Student: The target is a FAS1-like dehydratase domain-containing protein.

Target sequence: MRFFEDLQVGQRRELGSYMFTAEEIKRFAQQFDPQRFHLDEEEGRNSLFGGLAASGWHVGSVCMKLIVADNQRLAEIARSRGEAIAVGGPSPGFRELRWLKPVLAGDTITFSSEIDSLRASASRPQWGILQARNTGTNQRGELVFSVLASAFVPRRNNG

Starting minibinder: PTEEELSERILDIYLEAKKGPTEEHYSKMESAYVEVAKVTGEDVENAIFFFRFFFSFFFFFGSS

Tutor: All structures and binding effects here are computed predictions, not laboratory measurements.

Student: Would the binder bind better or worse after mutating phenylalanine 57 to tyrosine?

Tutor: Neither; predicted binding is similar, so the parent stays. In the binder's third helix, Tyr57 meets target Val68 where Phe57 has no steady partner, but that brings no evident benefit.

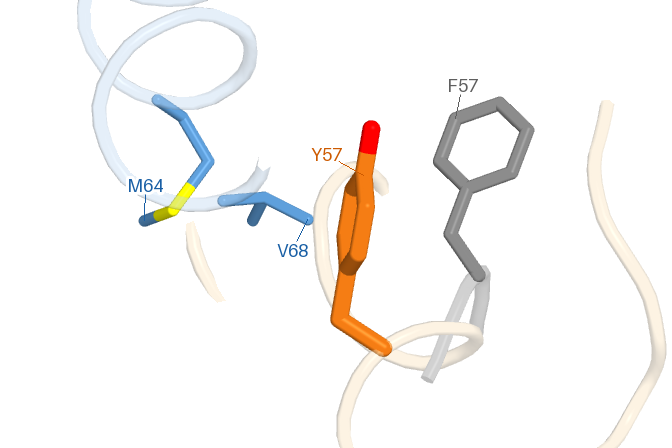
Phenylalanine 57 to tyrosine, overlaid near target Met64 and Val68, with the old side chain gray, the new orange and the target blue. Each close-up shows one of several predicted models, with close polar atoms joined by dashes; a bond that most other predictions lack is treated as absent in the text.

Student: Any binding penalty from glutamate 8 to asparagine with phenylalanine 58 to asparagine?

Tutor: None; it's a predicted bonus, and this becomes the parent. In the first helix, Asn8 keeps the hydrogen bond to target Ser123, gives up those to Ser121 and Ala122, and rests against Arg124. Binder Glu4 loses its salt bridge to target Arg119. Position 58 has no steady contact either way, and neither mutation can take sole credit.

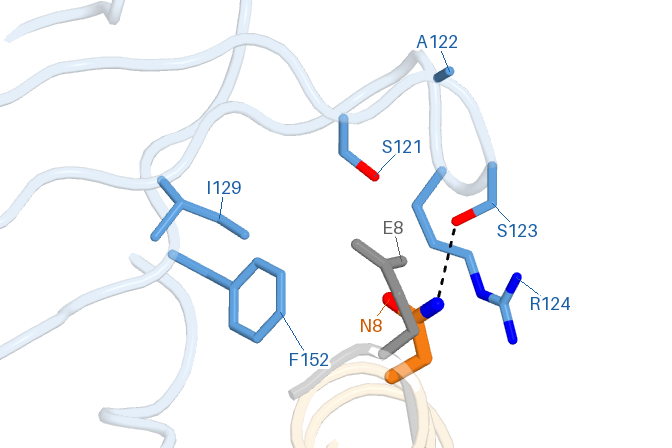
Glutamate 8 to asparagine, beside target Ser121, Ser123 and Arg124.

Student: Keep, cut or indifferent: serine 7 to aspartate, tyrosine 33 to arginine and phenylalanine 54 to tyrosine?

Tutor: Cut; predicted binding worsens greatly, and the binder cannot be placed reliably. The parent's Ser7 touches target Pro92 and Phe152, its Tyr33 hydrogen-bonds to target Ser91's backbone, and its Phe54 meets target Met64. New charges may suit this largely nonpolar surface poorly.

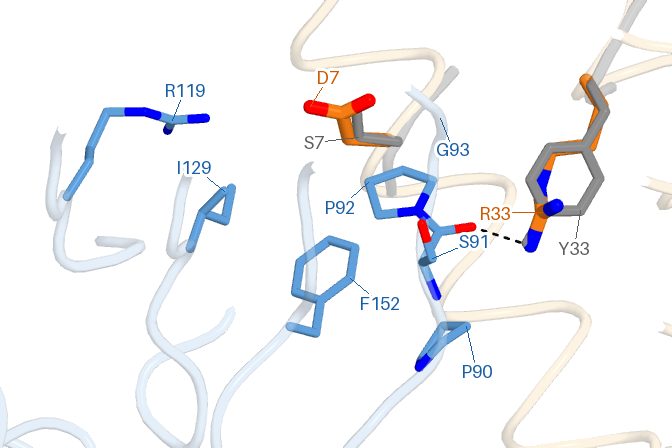
Tyrosine 33 to arginine and serine 7 to aspartate, near target Ser91, Pro92 and Phe152.

Student: How does phenylalanine 49 to methionine affect the bound state?

Tutor: It is predicted to be stabilised, giving a new parent. Met49 leaves target Phe28 but stays against Trp57, where binder Asn46 and Phe53 now also pack, though Asn46 loses its hydrogen bond. A flexible side chain may let its neighbours settle around that ring.

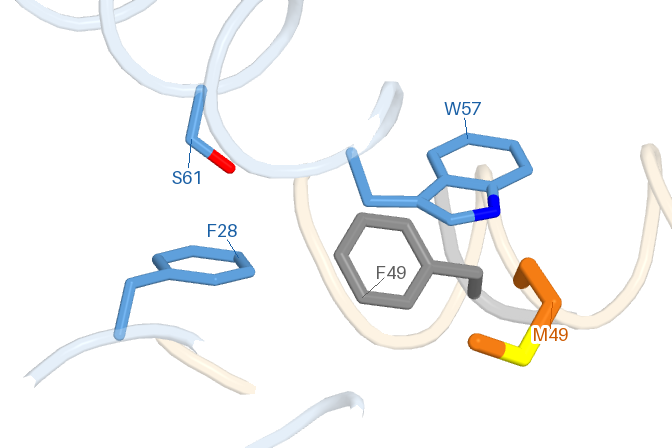
Phenylalanine 49 to methionine, near target Phe28 and Trp57.

Student: Better or worse after isoleucine 10 to asparagine and phenylalanine 53 to leucine?

Tutor: Far worse in the prediction, with no dependable binding position. The parent's Ile10 covers target Pro90 and Pro92, and its Phe53 sits among target Phe28, Phe32 and Trp57. Added polarity at one patch or a missing ring at the other could be responsible.

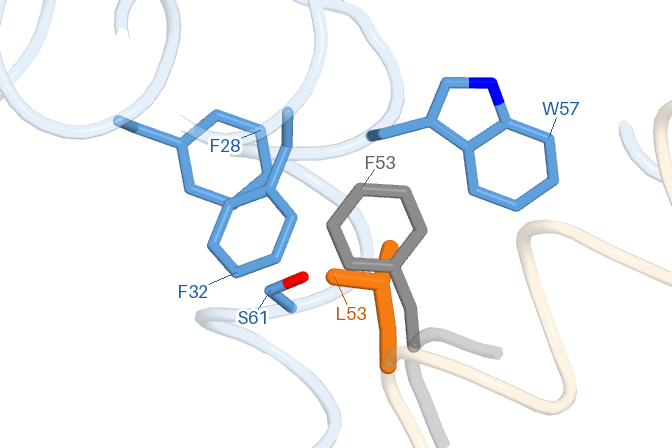
Phenylalanine 53 to leucine, among target Phe28, Phe32 and Trp57.

Student: Any penalty from asparagine 46 to aspartate with phenylalanine 57 to tyrosine?

Tutor: None predicted, and no bonus either, so the parent stands. The similarly shaped Asp46 lies against target Trp57 and Leu97 as asparagine does, while binder Tyr57 finds no lasting contact.

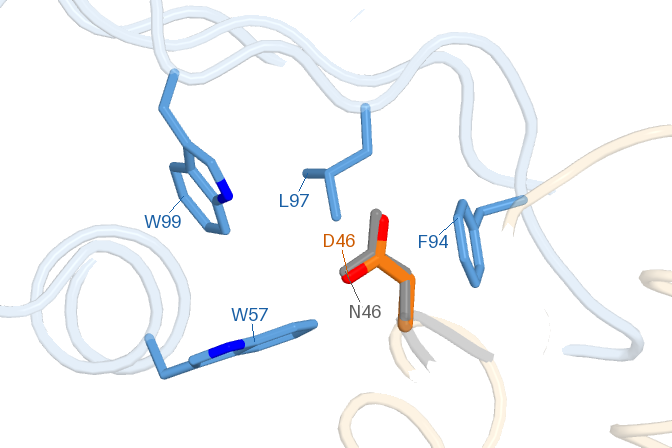
Asparagine 46 to aspartate, beside target Trp57 and Leu97.

Student: What's your call on valine 36 to isoleucine with asparagine 46 to aspartate?

Tutor: Indifferent; computed binding is flat, and neither is kept. Either side chain at binder position 36 only grazes target Pro92, and Asp46 again preserves the packing.

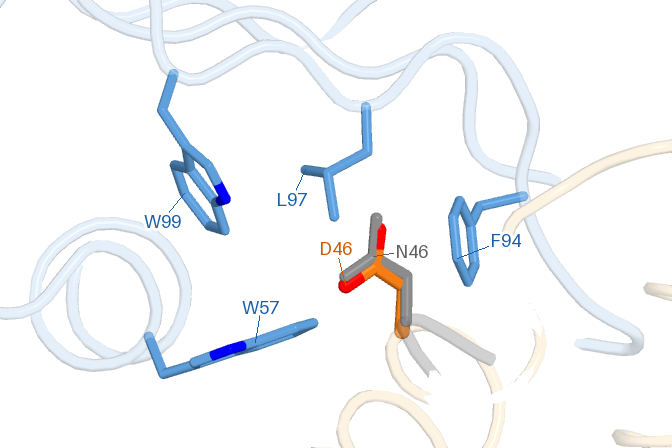
Asparagine 46 to aspartate, with target Trp57, Phe94 and Leu97.

Student: What does phenylalanine 55 to methionine do to the bound state?

Tutor: It is modelled as unaltered, so Phe55 stays. Both hydrophobic side chains lie against target Pro90 and Ser91, suggesting that this contact needs no ring.

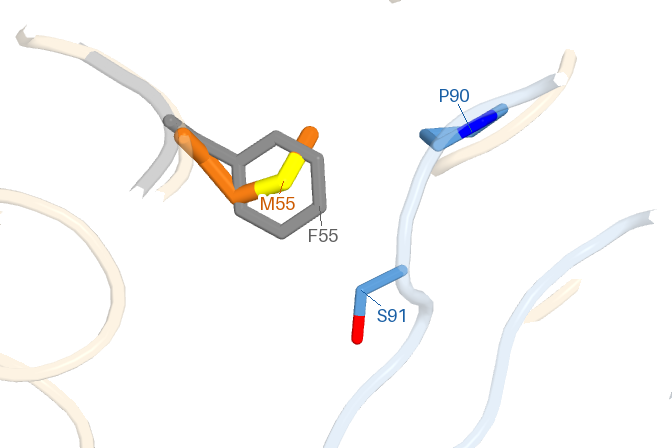
Phenylalanine 55 to methionine, beside target Pro90 and Ser91.

Student: Is binding better or worse with leucine 15 to threonine, phenylalanine 50 to glutamine and phenylalanine 55 to serine?

Tutor: Much worse, by prediction. Thr15 loses a faint touch on target Trp127, Gln50 trades target Ser91 for Trp57 while keeping Phe94, and Ser55 leaves target Pro90 and Ser91. Lost hydrophobic surface probably hurts, but this trial cannot say where most.

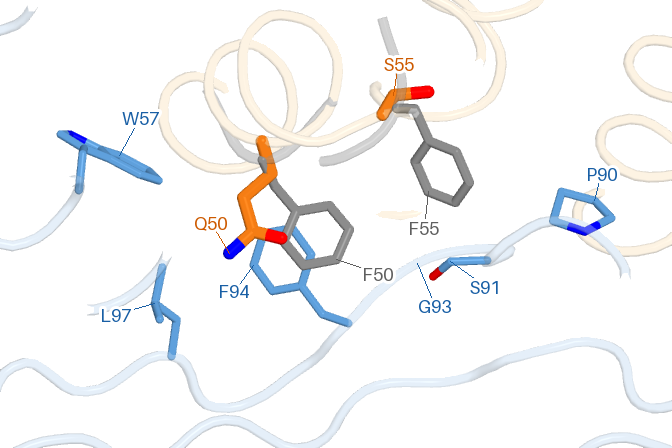
Phenylalanine 50 to glutamine and phenylalanine 55 to serine, near target Trp57, Pro90 and Phe94.

Student: Any penalty from phenylalanine 54 to serine with phenylalanine 55 to tryptophan?

Tutor: None; binding is expected to improve, and both join the parent. Yet Ser54 only brushes target Met64, where phenylalanine packs against Trp57, Gly60 and Met64, and binder Trp55 has no steady contact. Binder Phe50 now reaches Met64, and binder Asn46 regains its hydrogen bond to target Trp57, so the gain may come from repacking nearby.

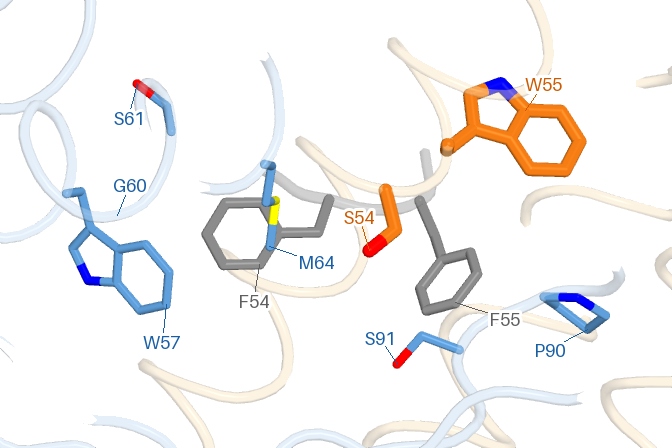
Phenylalanine 54 to serine and phenylalanine 55 to tryptophan, near target Trp57, Met64 and Pro90.

Student: Keep, cut or indifferent on asparagine 46 to valine with phenylalanine 57 to leucine?

Tutor: Cut; modelled binding worsens. Val46 cannot make the side-chain hydrogen bond to target Trp57, and binder Glu42 loses its bond to target Glu96's backbone. Leu57 still meets target Met64, Lys65 and Val68, so the polar losses are a plausible cause.

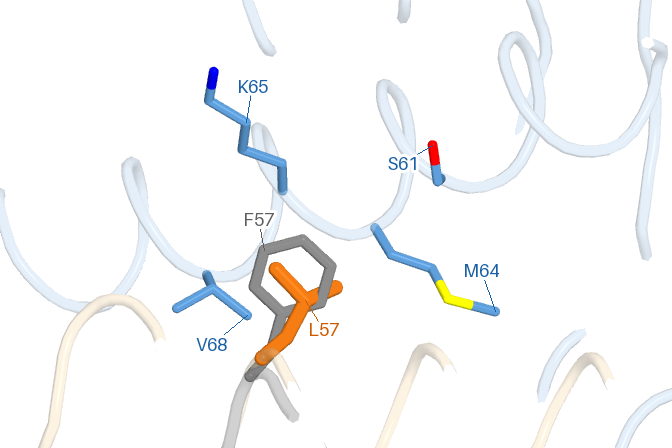
Phenylalanine 57 to leucine, beside target Met64, Lys65 and Val68.

Student: How would you characterise the bound state after asparagine 8 to tyrosine and isoleucine 10 to aspartate?

Tutor: Strongly destabilised in the prediction, with no trustworthy arrangement. Tyr8 may be too bulky beside target Ser123, and Asp10 would put charge against target Pro90 and Pro92. Either could do the damage.

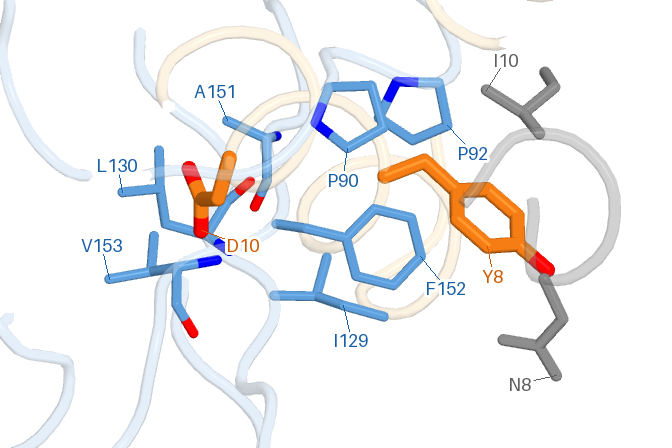
Asparagine 8 to tyrosine and isoleucine 10 to aspartate, laid onto the parent's pose near target Pro90, Pro92 and Phe152.

Student: Would this parent bind better or worse with phenylalanine 57 to tyrosine?

Tutor: Neither; it is expected to be similar, so Phe57 stays. Tyrosine keeps the packing on target Met64, Lys65 and Val68 and adds a hydrogen bond to Ser61's backbone. That bond may only repay the cost of taking the hydroxyl out of water.

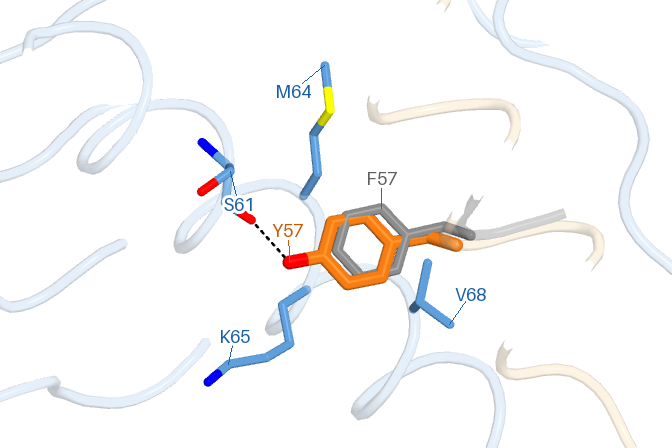
Phenylalanine 57 to tyrosine, with target Ser61, Met64, Lys65 and Val68.

Student: Any penalty from asparagine 8 to glutamate, serine 31 to aspartate and serine 54 to phenylalanine?

Tutor: Yes, a large predicted one. Glu8 recovers its bonds to target Ser121 and Ala122, while Asp31 has no steady partner. Phe54 reclaims target Met64, but binder Phe50 loses it, and binder Asn46 loses its bond to target Trp57. Undoing the earlier repacking may outweigh the recovered contacts.

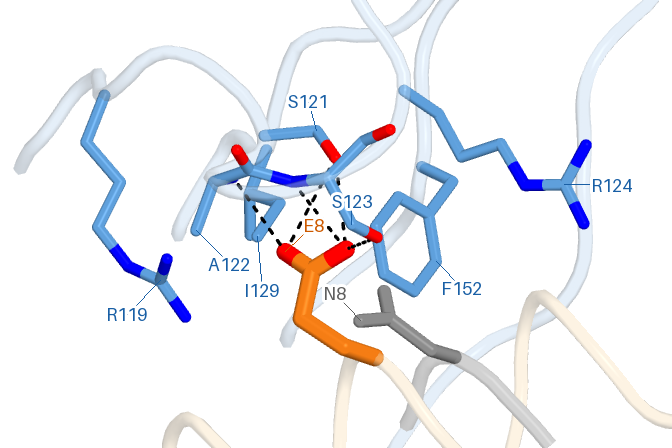
Asparagine 8 to glutamate, near target Ser121, Ala122 and Ser123.

Student: Give me a call on serine 27 to glutamate, aspartate 43 to serine and asparagine 46 to aspartate.

Tutor: Keep; predicted binding improves, making this the parent. Asp46 holds the hydrogen bond to target Trp57 and adds packing on Phe94, whose backbone now bonds to binder Thr40. Binder Met49 also reaches target Phe32. Positions 27 and 43 make no steady contact, but earlier trials containing Asp46 are neutral, so its context may matter.

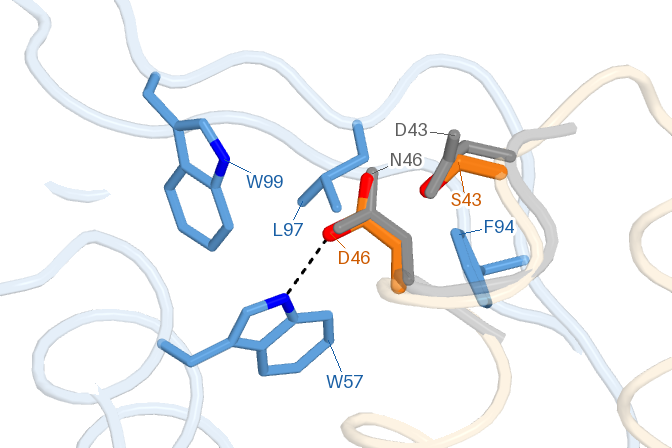
Asparagine 46 to aspartate and aspartate 43 to serine, with target Trp57, Phe94 and Leu97.

Student: What is the impact of phenylalanine 61 to tyrosine on the bound state?

Tutor: Essentially none is predicted, so the parent stays. Tyr61 rests more fully on target Val68, but binder Thr40 loses its bond to target Phe94, perhaps an even trade.

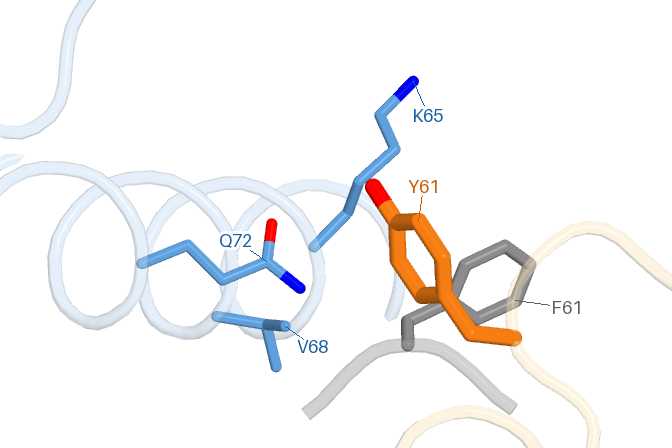
Phenylalanine 61 to tyrosine, near target Val68 and Gln72.

Student: Better or worse after asparagine 8 to glutamate and methionine 49 to phenylalanine?

Tutor: Far worse, as modelled. Glu8 gains a bond to target Ser121 but leaves Arg124, and Phe49 touches target Phe32 and Trp57 just as methionine does. Binder Glu4 regains its salt bridge while Thr40 loses its backbone bond. These contacts hardly explain so large a drop, though both mutations reverse parts of earlier gains.

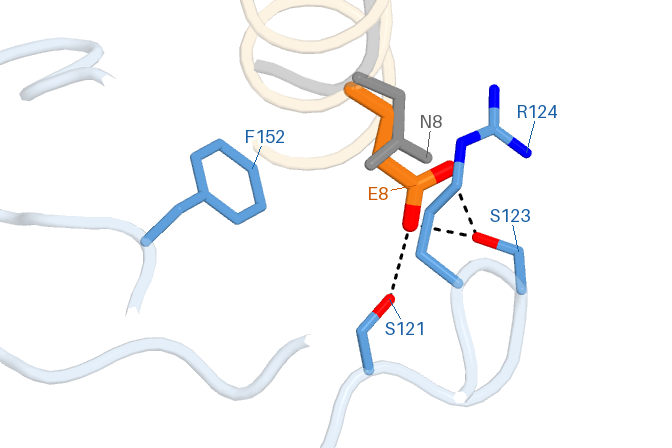
Asparagine 8 to glutamate, beside target Ser121, Ser123 and Arg124.

Student: Which design comes out best overall?

Tutor: The current parent, predicted to bind far better than the start, with a confidently modelled interface. It carries Asn8, Glu27, Ser43, Asp46, Met49, Ser54, Trp55 and Asn58.

Final sequence: PTEEELSNRILDIYLEAKKGPTEEHYEKMESAYVEVAKVTGESVEDAIMFFRFSWSFNFFFGSS

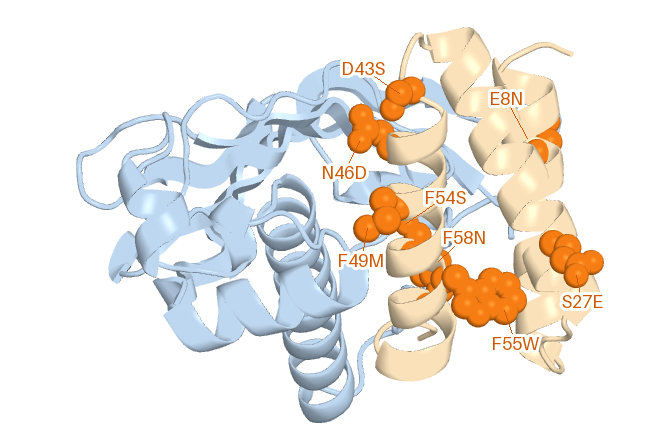
The final complex, with the target pale blue, the binder pale orange and side chains that differ from the start as orange spheres.

Student: What does this target want from a binder?

Tutor: The predictions favor nonpolar cover for the target's Pro90 and Pro92 loop, supplied by binder Ile10, Leu11, Tyr14 and Tyr33 beside a small Ser7. On the third helix, they favor flexible Met49 and aromatic Phe50 and Phe53 around target Trp57, with phenylalanine or tyrosine at binder position 57 against target Met64 and Val68.

Polar contacts complete the fit: binder Asn8 to target Ser123, a hydrogen-bond acceptor at binder position 46 for target Trp57, and salt bridges from binder Glu3 and Asp12 to target Arg95 and Arg124.

They disfavor polar replacements for binder Ile10 or Phe50, charges at 7 and 33, valine at 46, and restoring Glu8, Phe49 or Phe54. Most of those warnings come from combined mutations, so individual blame is uncertain. An added contact alone is no promise of better predicted binding.